# Side-chain edits in a minibinder against Tautonia 4a-hydroxytetrahydrobiopterin dehydratase

The site on 4a-hydroxytetrahydrobiopterin dehydratase from Tautonia posed a mixed chemical problem: a strand offering polar backbone groups lay beside a helix bearing both hydrophobic and charged side chains. No binding measurements were involved, and every structure and outcome described here was computed.

Target sequence: MAKLRDDEIQARLASIRGWEHLGDMLVRTWQFASARRALEFVVQARGVSDRIGHYPEVVLGFRTVRIELNSRADGGLTEKDFELAAELNALPDDR

Starting 65-residue minibinder: MPDEDTFYIRFEFLPDAKPFAEYILDEFIRLLKDRGLSFKPDIKRVITKDGRYRIYLYFKSLEED

Co-folded model of the target and the binder:
């Protein structure tokens, strides 16, 4: 998978609302009404990751989920990171 | 620690929240089982210098078997 240049990354950020480009990662944090809802979101995110075959770092806090995407084997961000971000945005948002 | 390409989840908790952290881990494992997901991670528990409690769950990508 080819590492994206900065201009390619900027162009693709418009397709994934709510995500930030921080360093060599894409980052988004979700807030939930309960710890249970945050856990359920992580289970759903695992299912998306399994389907796509690309996996994020997931940080579960109290009622929050922070997801960090990169393709370390490729030295930065790739198309798969943006594909996964878009699929995570499509998950039910009933926080 | 598994290699850096291993999928992992990090639970991060405030100081003195170990009982709550362990409750959350147990609930997560139960939710995975309820969804029929096969799940055998390596689990590492760490107390940071400033007293935060962290639980790392490391998964291999094993869905082809």
């Amino acid at each position: 998978m080819a590492k994206l240049r900065d201009d390619e990354i900027q162009a693709r950020l418009a397709s994934i609302r709510g995500w930030e480009h921080l360093g060599d990662m894409l980052v988004r944090t979700w807030q939930f009404a309960s710890a249970r809802r945050a856990l359920e979101f992580v289970v759903q995110a695992r299912g998306v990751s399994d389907r796509i075959g690309h996996y994020p770092e997931v940080v579960l806090g109290f009622r929050t989920v922070r997801i960090e995407l990169n393709s370390r084997a490729d030295g930065g961000l790739t198309e798969k990171d943006f594909e996964l971000a878009a699929e995570l945005n499509a998950l039910p948002d009933d926080r | 620690m598994p290699d850096e390409d291993t999928f992992y989840i990090r639970f991060e908790f405030l100081p003195d929240a170990k009982p709550f952290a362990e409750y959350i881990l147990d609930e997560f494992i139960r939710l995975l089982k309820d969804r029929g997901l096969s799940f055998k991670p390596d689990i590492k528990r760490v107390i940071t210098k400033d007293g935060r409690y962290r639980i790392y769950l490391y998964f291999k990508s094993l869905e082809e078997d």

In the starting model, binder Arg10 and Glu12 paired through backbone hydrogen bonds with the target strand at Val58 and Leu60, while binder Phe7, Ile9 and Phe11 supplied hydrophobic contacts. The binder's first helix covered target Leu39, Val42 and Val43. Each candidate carried edits to the binder and was compared with the baseline, the best design up to that point.

(1) The candidate with aspartate 5 to glutamate, arginine 10 to valine, phenylalanine 20 to arginine and arginine 35 to tryptophan was predicted to be a severely compromised binder. It could not be placed reliably on the target. Exchanging the ring that met target Phe62 for a charged group may have contributed, but no edit was isolated.

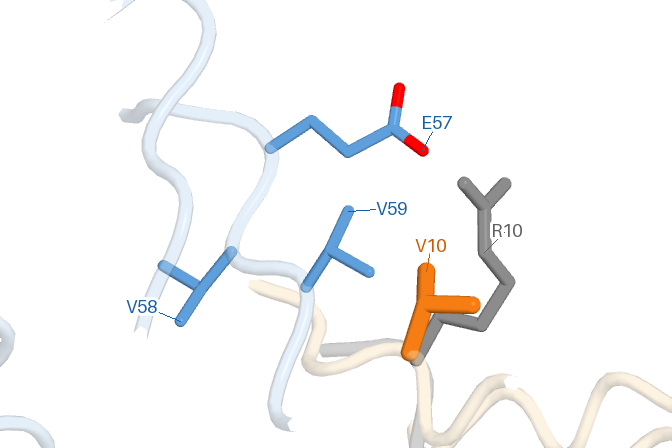
Arginine 10 to valine is shown near target Glu57, Val58 and Val59, with the old side chain gray, the new one orange and target residues blue. In every panel, a dashed line is a polar contact in that particular model; only those that persist from model to model count as bonds in the text.

(2) Owing to isoleucine 9 to tryptophan, leucine 31 to tyrosine, leucine 32 to tryptophan and leucine 37 to phenylalanine, the modelled complex weakened greatly. The first three residues had rested against target Val58, Leu39 and Val43, respectively. Four added aromatic groups may have crowded the interface, although no dependable arrangement emerged to confirm this.

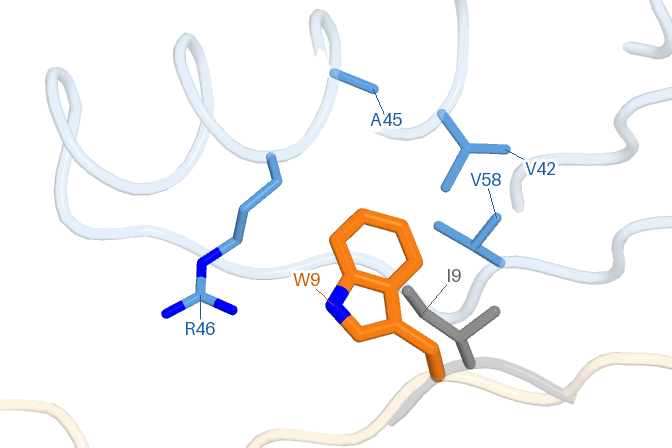
Isoleucine 9 to tryptophan is shown with target Val42, Ala45, Arg46 and Val58.

(3) Following isoleucine 9 to valine, the complex showed impaired predicted binding. The edit removed one carbon from a side chain lying against target Val58, and the binder's placement became uncertain. In this background, valine perhaps filled the hydrophobic space less well.

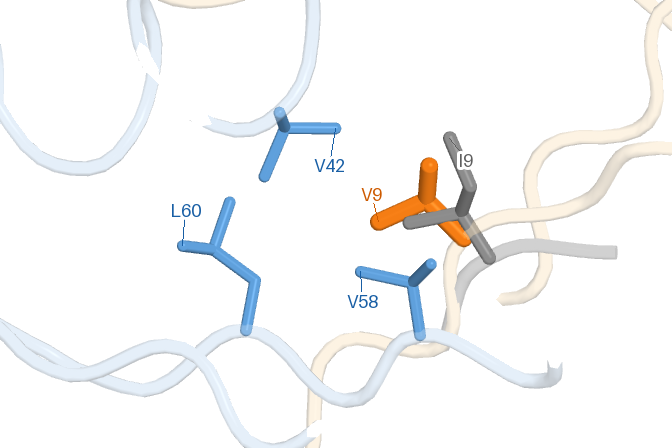
Isoleucine 9 to valine is shown with target Val42, Val58 and Leu60.

(4) With glutamate 12 to valine, glutamate 27 to glutamine, leucine 31 to isoleucine and serine 61 to aspartate, the predicted grip loosened sharply. Binder Glu12 had paired with target Leu60, and binder Leu31 had met target Leu39. The new model was too uncertain to reveal which edit mattered.

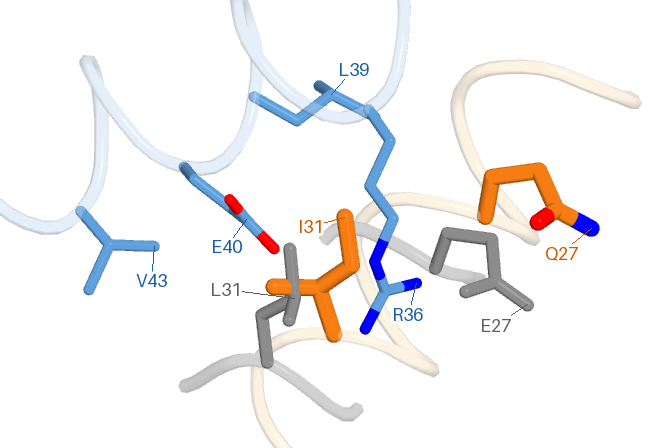
Leucine 31 to isoleucine and glutamate 27 to glutamine appear with target Arg36, Leu39, Glu40 and Val43.

(5) Judged against the baseline, the glutamate 27 to aspartate candidate's computed hold was far looser. Binder Glu27 had only grazed target Arg36 and Leu39, yet shortening it left no reliable complex. Aspartate's shorter reach or lower helix propensity could have been responsible, but the contacts alone did not explain so large an effect.

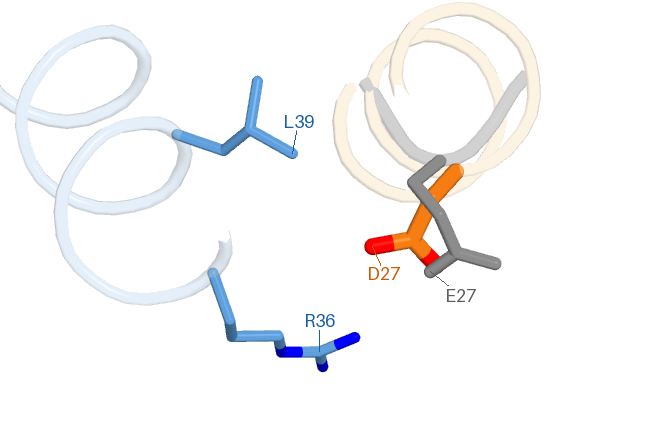
Glutamate 27 to aspartate is laid onto the earlier design's pose, beside target Arg36 and Leu39.

(6) Combining phenylalanine 11 to tryptophan, glutamate 12 to valine, leucine 31 to glutamine and glutamate 63 to threonine was predicted to be a major setback. No trustworthy binding geometry resulted. Extra bulk against target Leu60 and a polar amide against target Leu39 were both plausible causes.

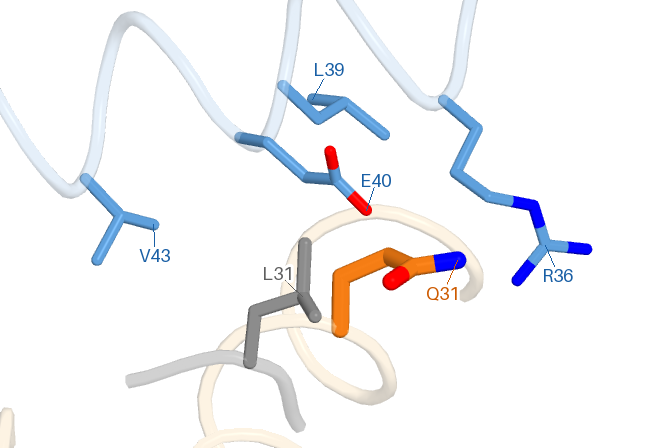
Leucine 31 to glutamine is shown with target Arg36, Leu39, Glu40 and Val43.

(7) The candidate with methionine 1 to proline, aspartate 5 to asparagine, isoleucine 9 to valine and isoleucine 24 to leucine behaved in the predictions as an improved binder and became the baseline. Binder Val9 met target Val42 as well as Val58, binder Leu24 settled against target Ala35, and binder Pro1 and Asn5 made only glancing contacts. Binder Tyr8 gained a backbone hydrogen bond to target Val58, while binder Phe7 and Phe13 reached target Val42 and Gly61, respectively. Because valine 9 alone had been unfavorable, its companions evidently offset or altered its effect.

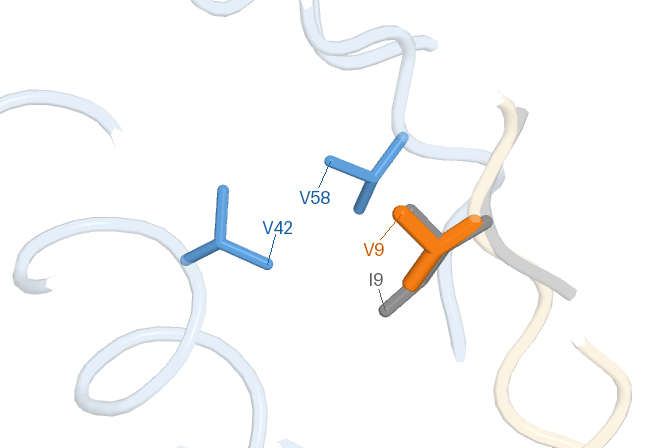
Isoleucine 9 to valine is shown with target Val42 and Val58.

(8) Owing to proline 1 to threonine, glutamate 12 to threonine and leucine 31 to phenylalanine, the predicted complex weakened greatly. Binder Leu31 had fitted against target Leu39 and Val43, where a rigid ring may have been awkward. With three edits and no credible placement, the cause remained open.

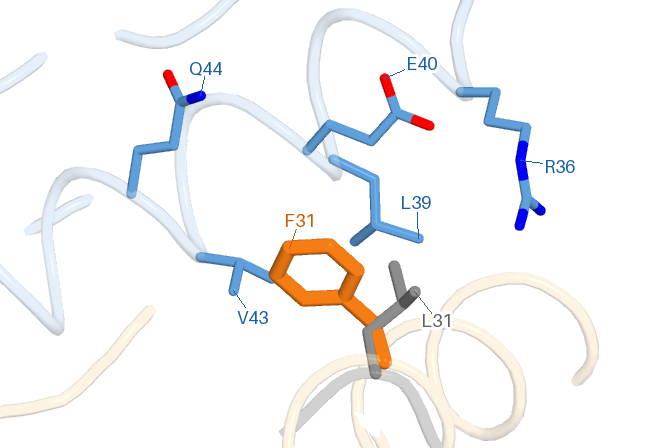
Leucine 31 to phenylalanine is laid onto the earlier design's pose, near target Leu39, Glu40 and Val43.

(9) Following leucine 37 to aspartate, the complex showed impaired computed binding. Binder Leu37 had lain against target Arg46 and hydrogen-bonded to it through the backbone. Despite its complementary charge, aspartate formed no salt bridge there and merely brushed target Val43. Backbone bonds from binder Tyr8 and Glu12 to the target strand also disappeared, suggesting that this loop edit disturbed the wider fit.

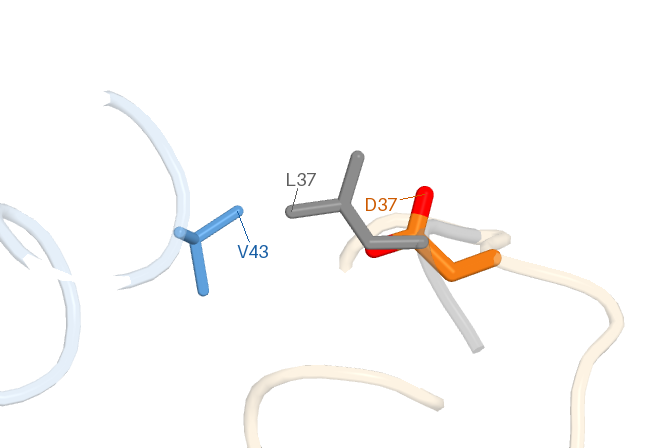
Leucine 37 to aspartate appears near target Val43, with the old binder laid onto the new pose.

(10) The predicted grip of the phenylalanine 7 to methionine candidate loosened. The ring had spanned target Val42, Ala45, Arg46, Ser49, Tyr55, Pro56 and Val58, whereas methionine retained only Arg46, Tyr55 and Val58. A narrow, flexible chain probably filled this space between helix and strand less completely than a broad ring.

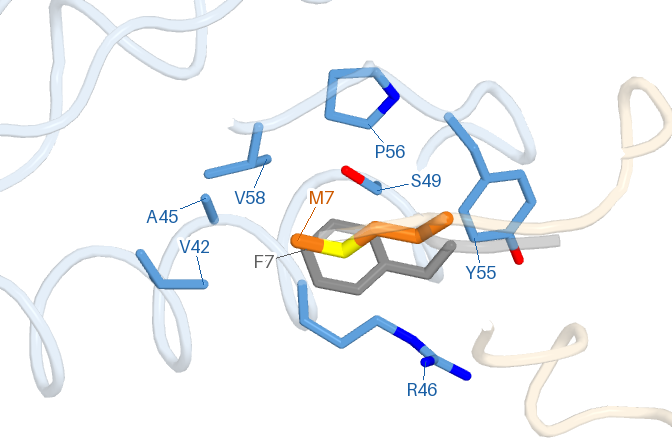
Phenylalanine 7 to methionine is shown with target Val42, Ala45, Arg46, Ser49, Tyr55, Pro56 and Val58.

(11) Judged against the baseline, the candidate with tyrosine 8 to asparagine, leucine 31 to methionine and serine 61 to asparagine had a firmer predicted hold, and all three edits were carried forward. Binder Asn8 kept the backbone bond to target Val58 and added a hydrogen bond to target Glu57, a natural partner for an amide. Binder Met31 retained target Leu39 and Val43 while extending to Glu40, and binder Asn61 made no persistent contact. Either gain could have contributed.

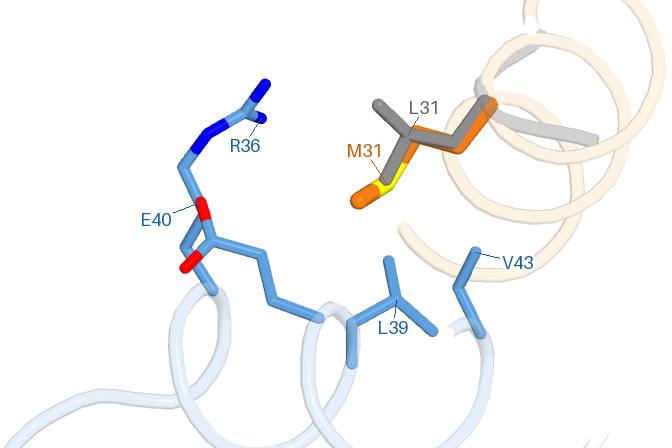
Leucine 31 to methionine is shown with target Arg36, Leu39, Glu40 and Val43.

(12) Arginine 35 to asparagine was predicted to make little difference and was not retained. Both side chains contacted target Val43, which apparently required neither arginine's length nor its charge. A close approach between the like charges of binder Arg30 and target Arg36 disappeared without evident benefit.

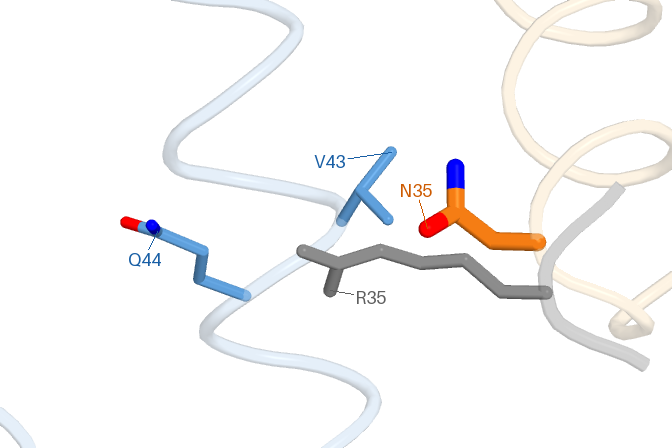
Arginine 35 to asparagine is shown with target Val43 and Gln44.

(13) The phenylalanine 28 to leucine candidate behaved as an improved binder in the predictions and became the baseline. Leucine kept the contacts with target Leu39 and Val42 but gave up Val43. Binder Phe7 also lost target Ser49, and binder Leu24 lost target Ala35. These losses did not explain the gain, although a smaller side chain may have let the helices meet with less strain.

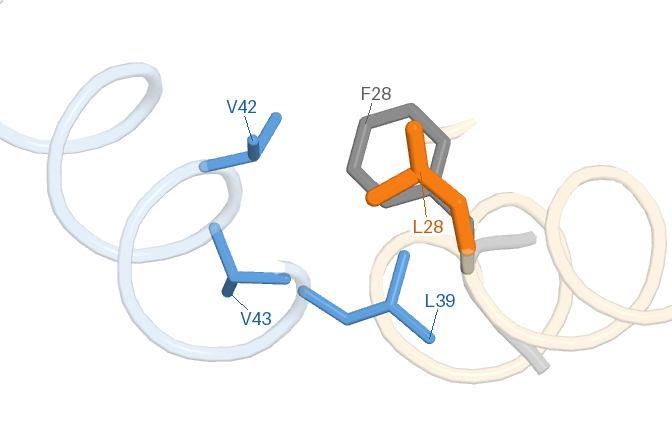
Phenylalanine 28 to leucine is shown with target Leu39, Val42 and Val43.

(14) With glutamate 12 to aspartate, tyrosine 56 to aspartate and phenylalanine 59 to leucine, the modelled complex stayed about as strong as before, and the baseline stood. Binder Asp12 preserved the backbone bond to target Leu60 but no longer lay against Val59. Binder positions 56 and 59 had little or no target contact before or after, which probably accounted for their tolerance.

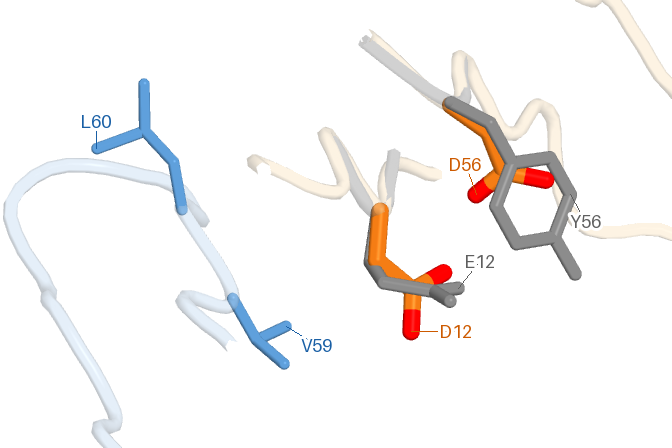
Glutamate 12 to aspartate and tyrosine 56 to aspartate appear with target Val59 and Leu60.

(15) Following valine 9 to tryptophan, arginine 10 to valine, glutamate 12 to isoleucine and leucine 32 to tryptophan, the complex showed severely impaired predicted binding. The binder shifted, and its Trp9 took over contacts with target Val42, Ala45 and Pro56 from binder Phe7. Strand pairing also slipped, so that binder position 12 replaced position 10 in bonding to both target Val58 and Leu60. Binder Trp32 kept leucine's partners, target Val43 and Arg46. The large ring at position 9 may have forced the shift, although it was not tested alone.

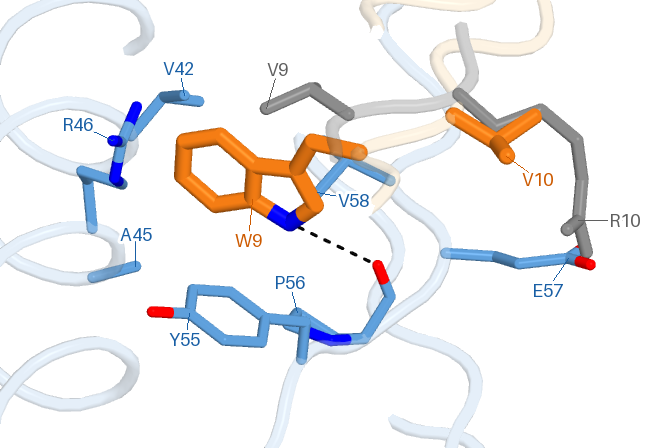
Valine 9 to tryptophan and arginine 10 to valine appear near target Val42, Ala45, Pro56, Glu57 and Val58, with the old binder laid onto the new pose.

(16) The computed grip of the lysine 40 to glutamate candidate neither tightened nor loosened appreciably, and the edit was not kept. Neither residue contacted the target consistently, so the charge reversal probably lay too far away to matter. As in candidate 14, the backbone bond from binder Leu37 to target Arg46 was lost at no apparent cost.

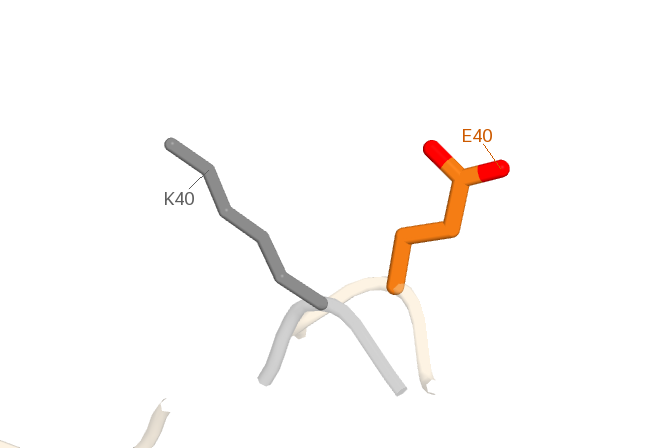
Lysine 40 to glutamate is shown, with no target residue near enough to be drawn.

(17) Judged against the baseline, the candidate with arginine 10 to tyrosine, phenylalanine 11 to glycine, glutamate 12 to tryptophan and glutamate 27 to leucine had a far looser predicted hold. Binder Tyr10 added a hydrogen bond to target Glu57, but binder Gly11 scarcely reached target Leu60, and binder Trp12 lost the backbone bond to that residue. Binder Phe13 left target Gly61 and Phe62, while position 27 traded a salt bridge with target Arg36 for contact with Leu39. Flexible glycine may have frayed the strand, and the missing charge pair may have added to the cost.

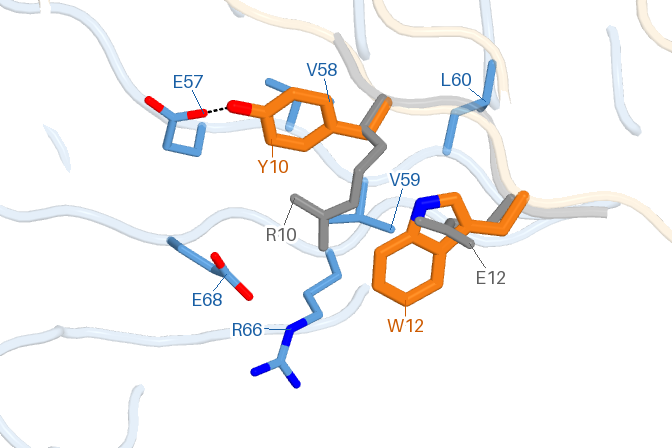
Arginine 10 to tyrosine and glutamate 12 to tryptophan appear with target Glu57, Val59, Leu60, Arg66 and Glu68.

Candidate 13 was the best design overall, with a confidently modelled interface and far better predicted binding than the start. It combined the edits of candidates 7 and 11 with phenylalanine 28 to leucine.

Final sequence: PPDENTFNVRFEFLPDAKPFAEYLLDELIRMLKDRGLSFKPDIKRVITKDGRYRIYLYFKNLEED

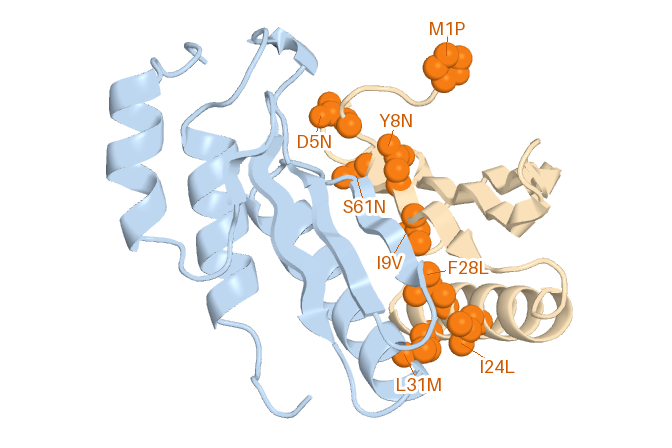
The whole final complex is shown with the target pale blue, the binder pale orange and side chains that differ from the start as orange spheres.

The predictions favored a binder strand whose backbone at positions 8, 10 and 12 paired with target Val58 and Leu60. Along it, they favored a broad ring at binder position 7, between the target's helix and strand. The best design also placed a small amide at position 8 near target Glu57, a compact aliphatic residue at 9, and phenylalanines at 11 and 13 over target Leu60 to Phe62, although the separate benefits of these were not established.

On the binder helix and adjoining loop, the predictions favored glutamate over aspartate at position 27, opposite target Arg36, and leucine at both 28 and 37. Binder Leu24, Met31 and Leu32 completed a nonaromatic hydrophobic face against target Leu39, Val43 and Arg46, whereas binder positions 35 and 40 tolerated the polar replacements tested alone. The clearest edits to avoid were removing the ring at position 7, shortening the acid at 27 and placing aspartate at 37. Bulky aromatics at 9, 31 or 32 and glycine at 11 were also disfavored, though only ever in combination with other edits.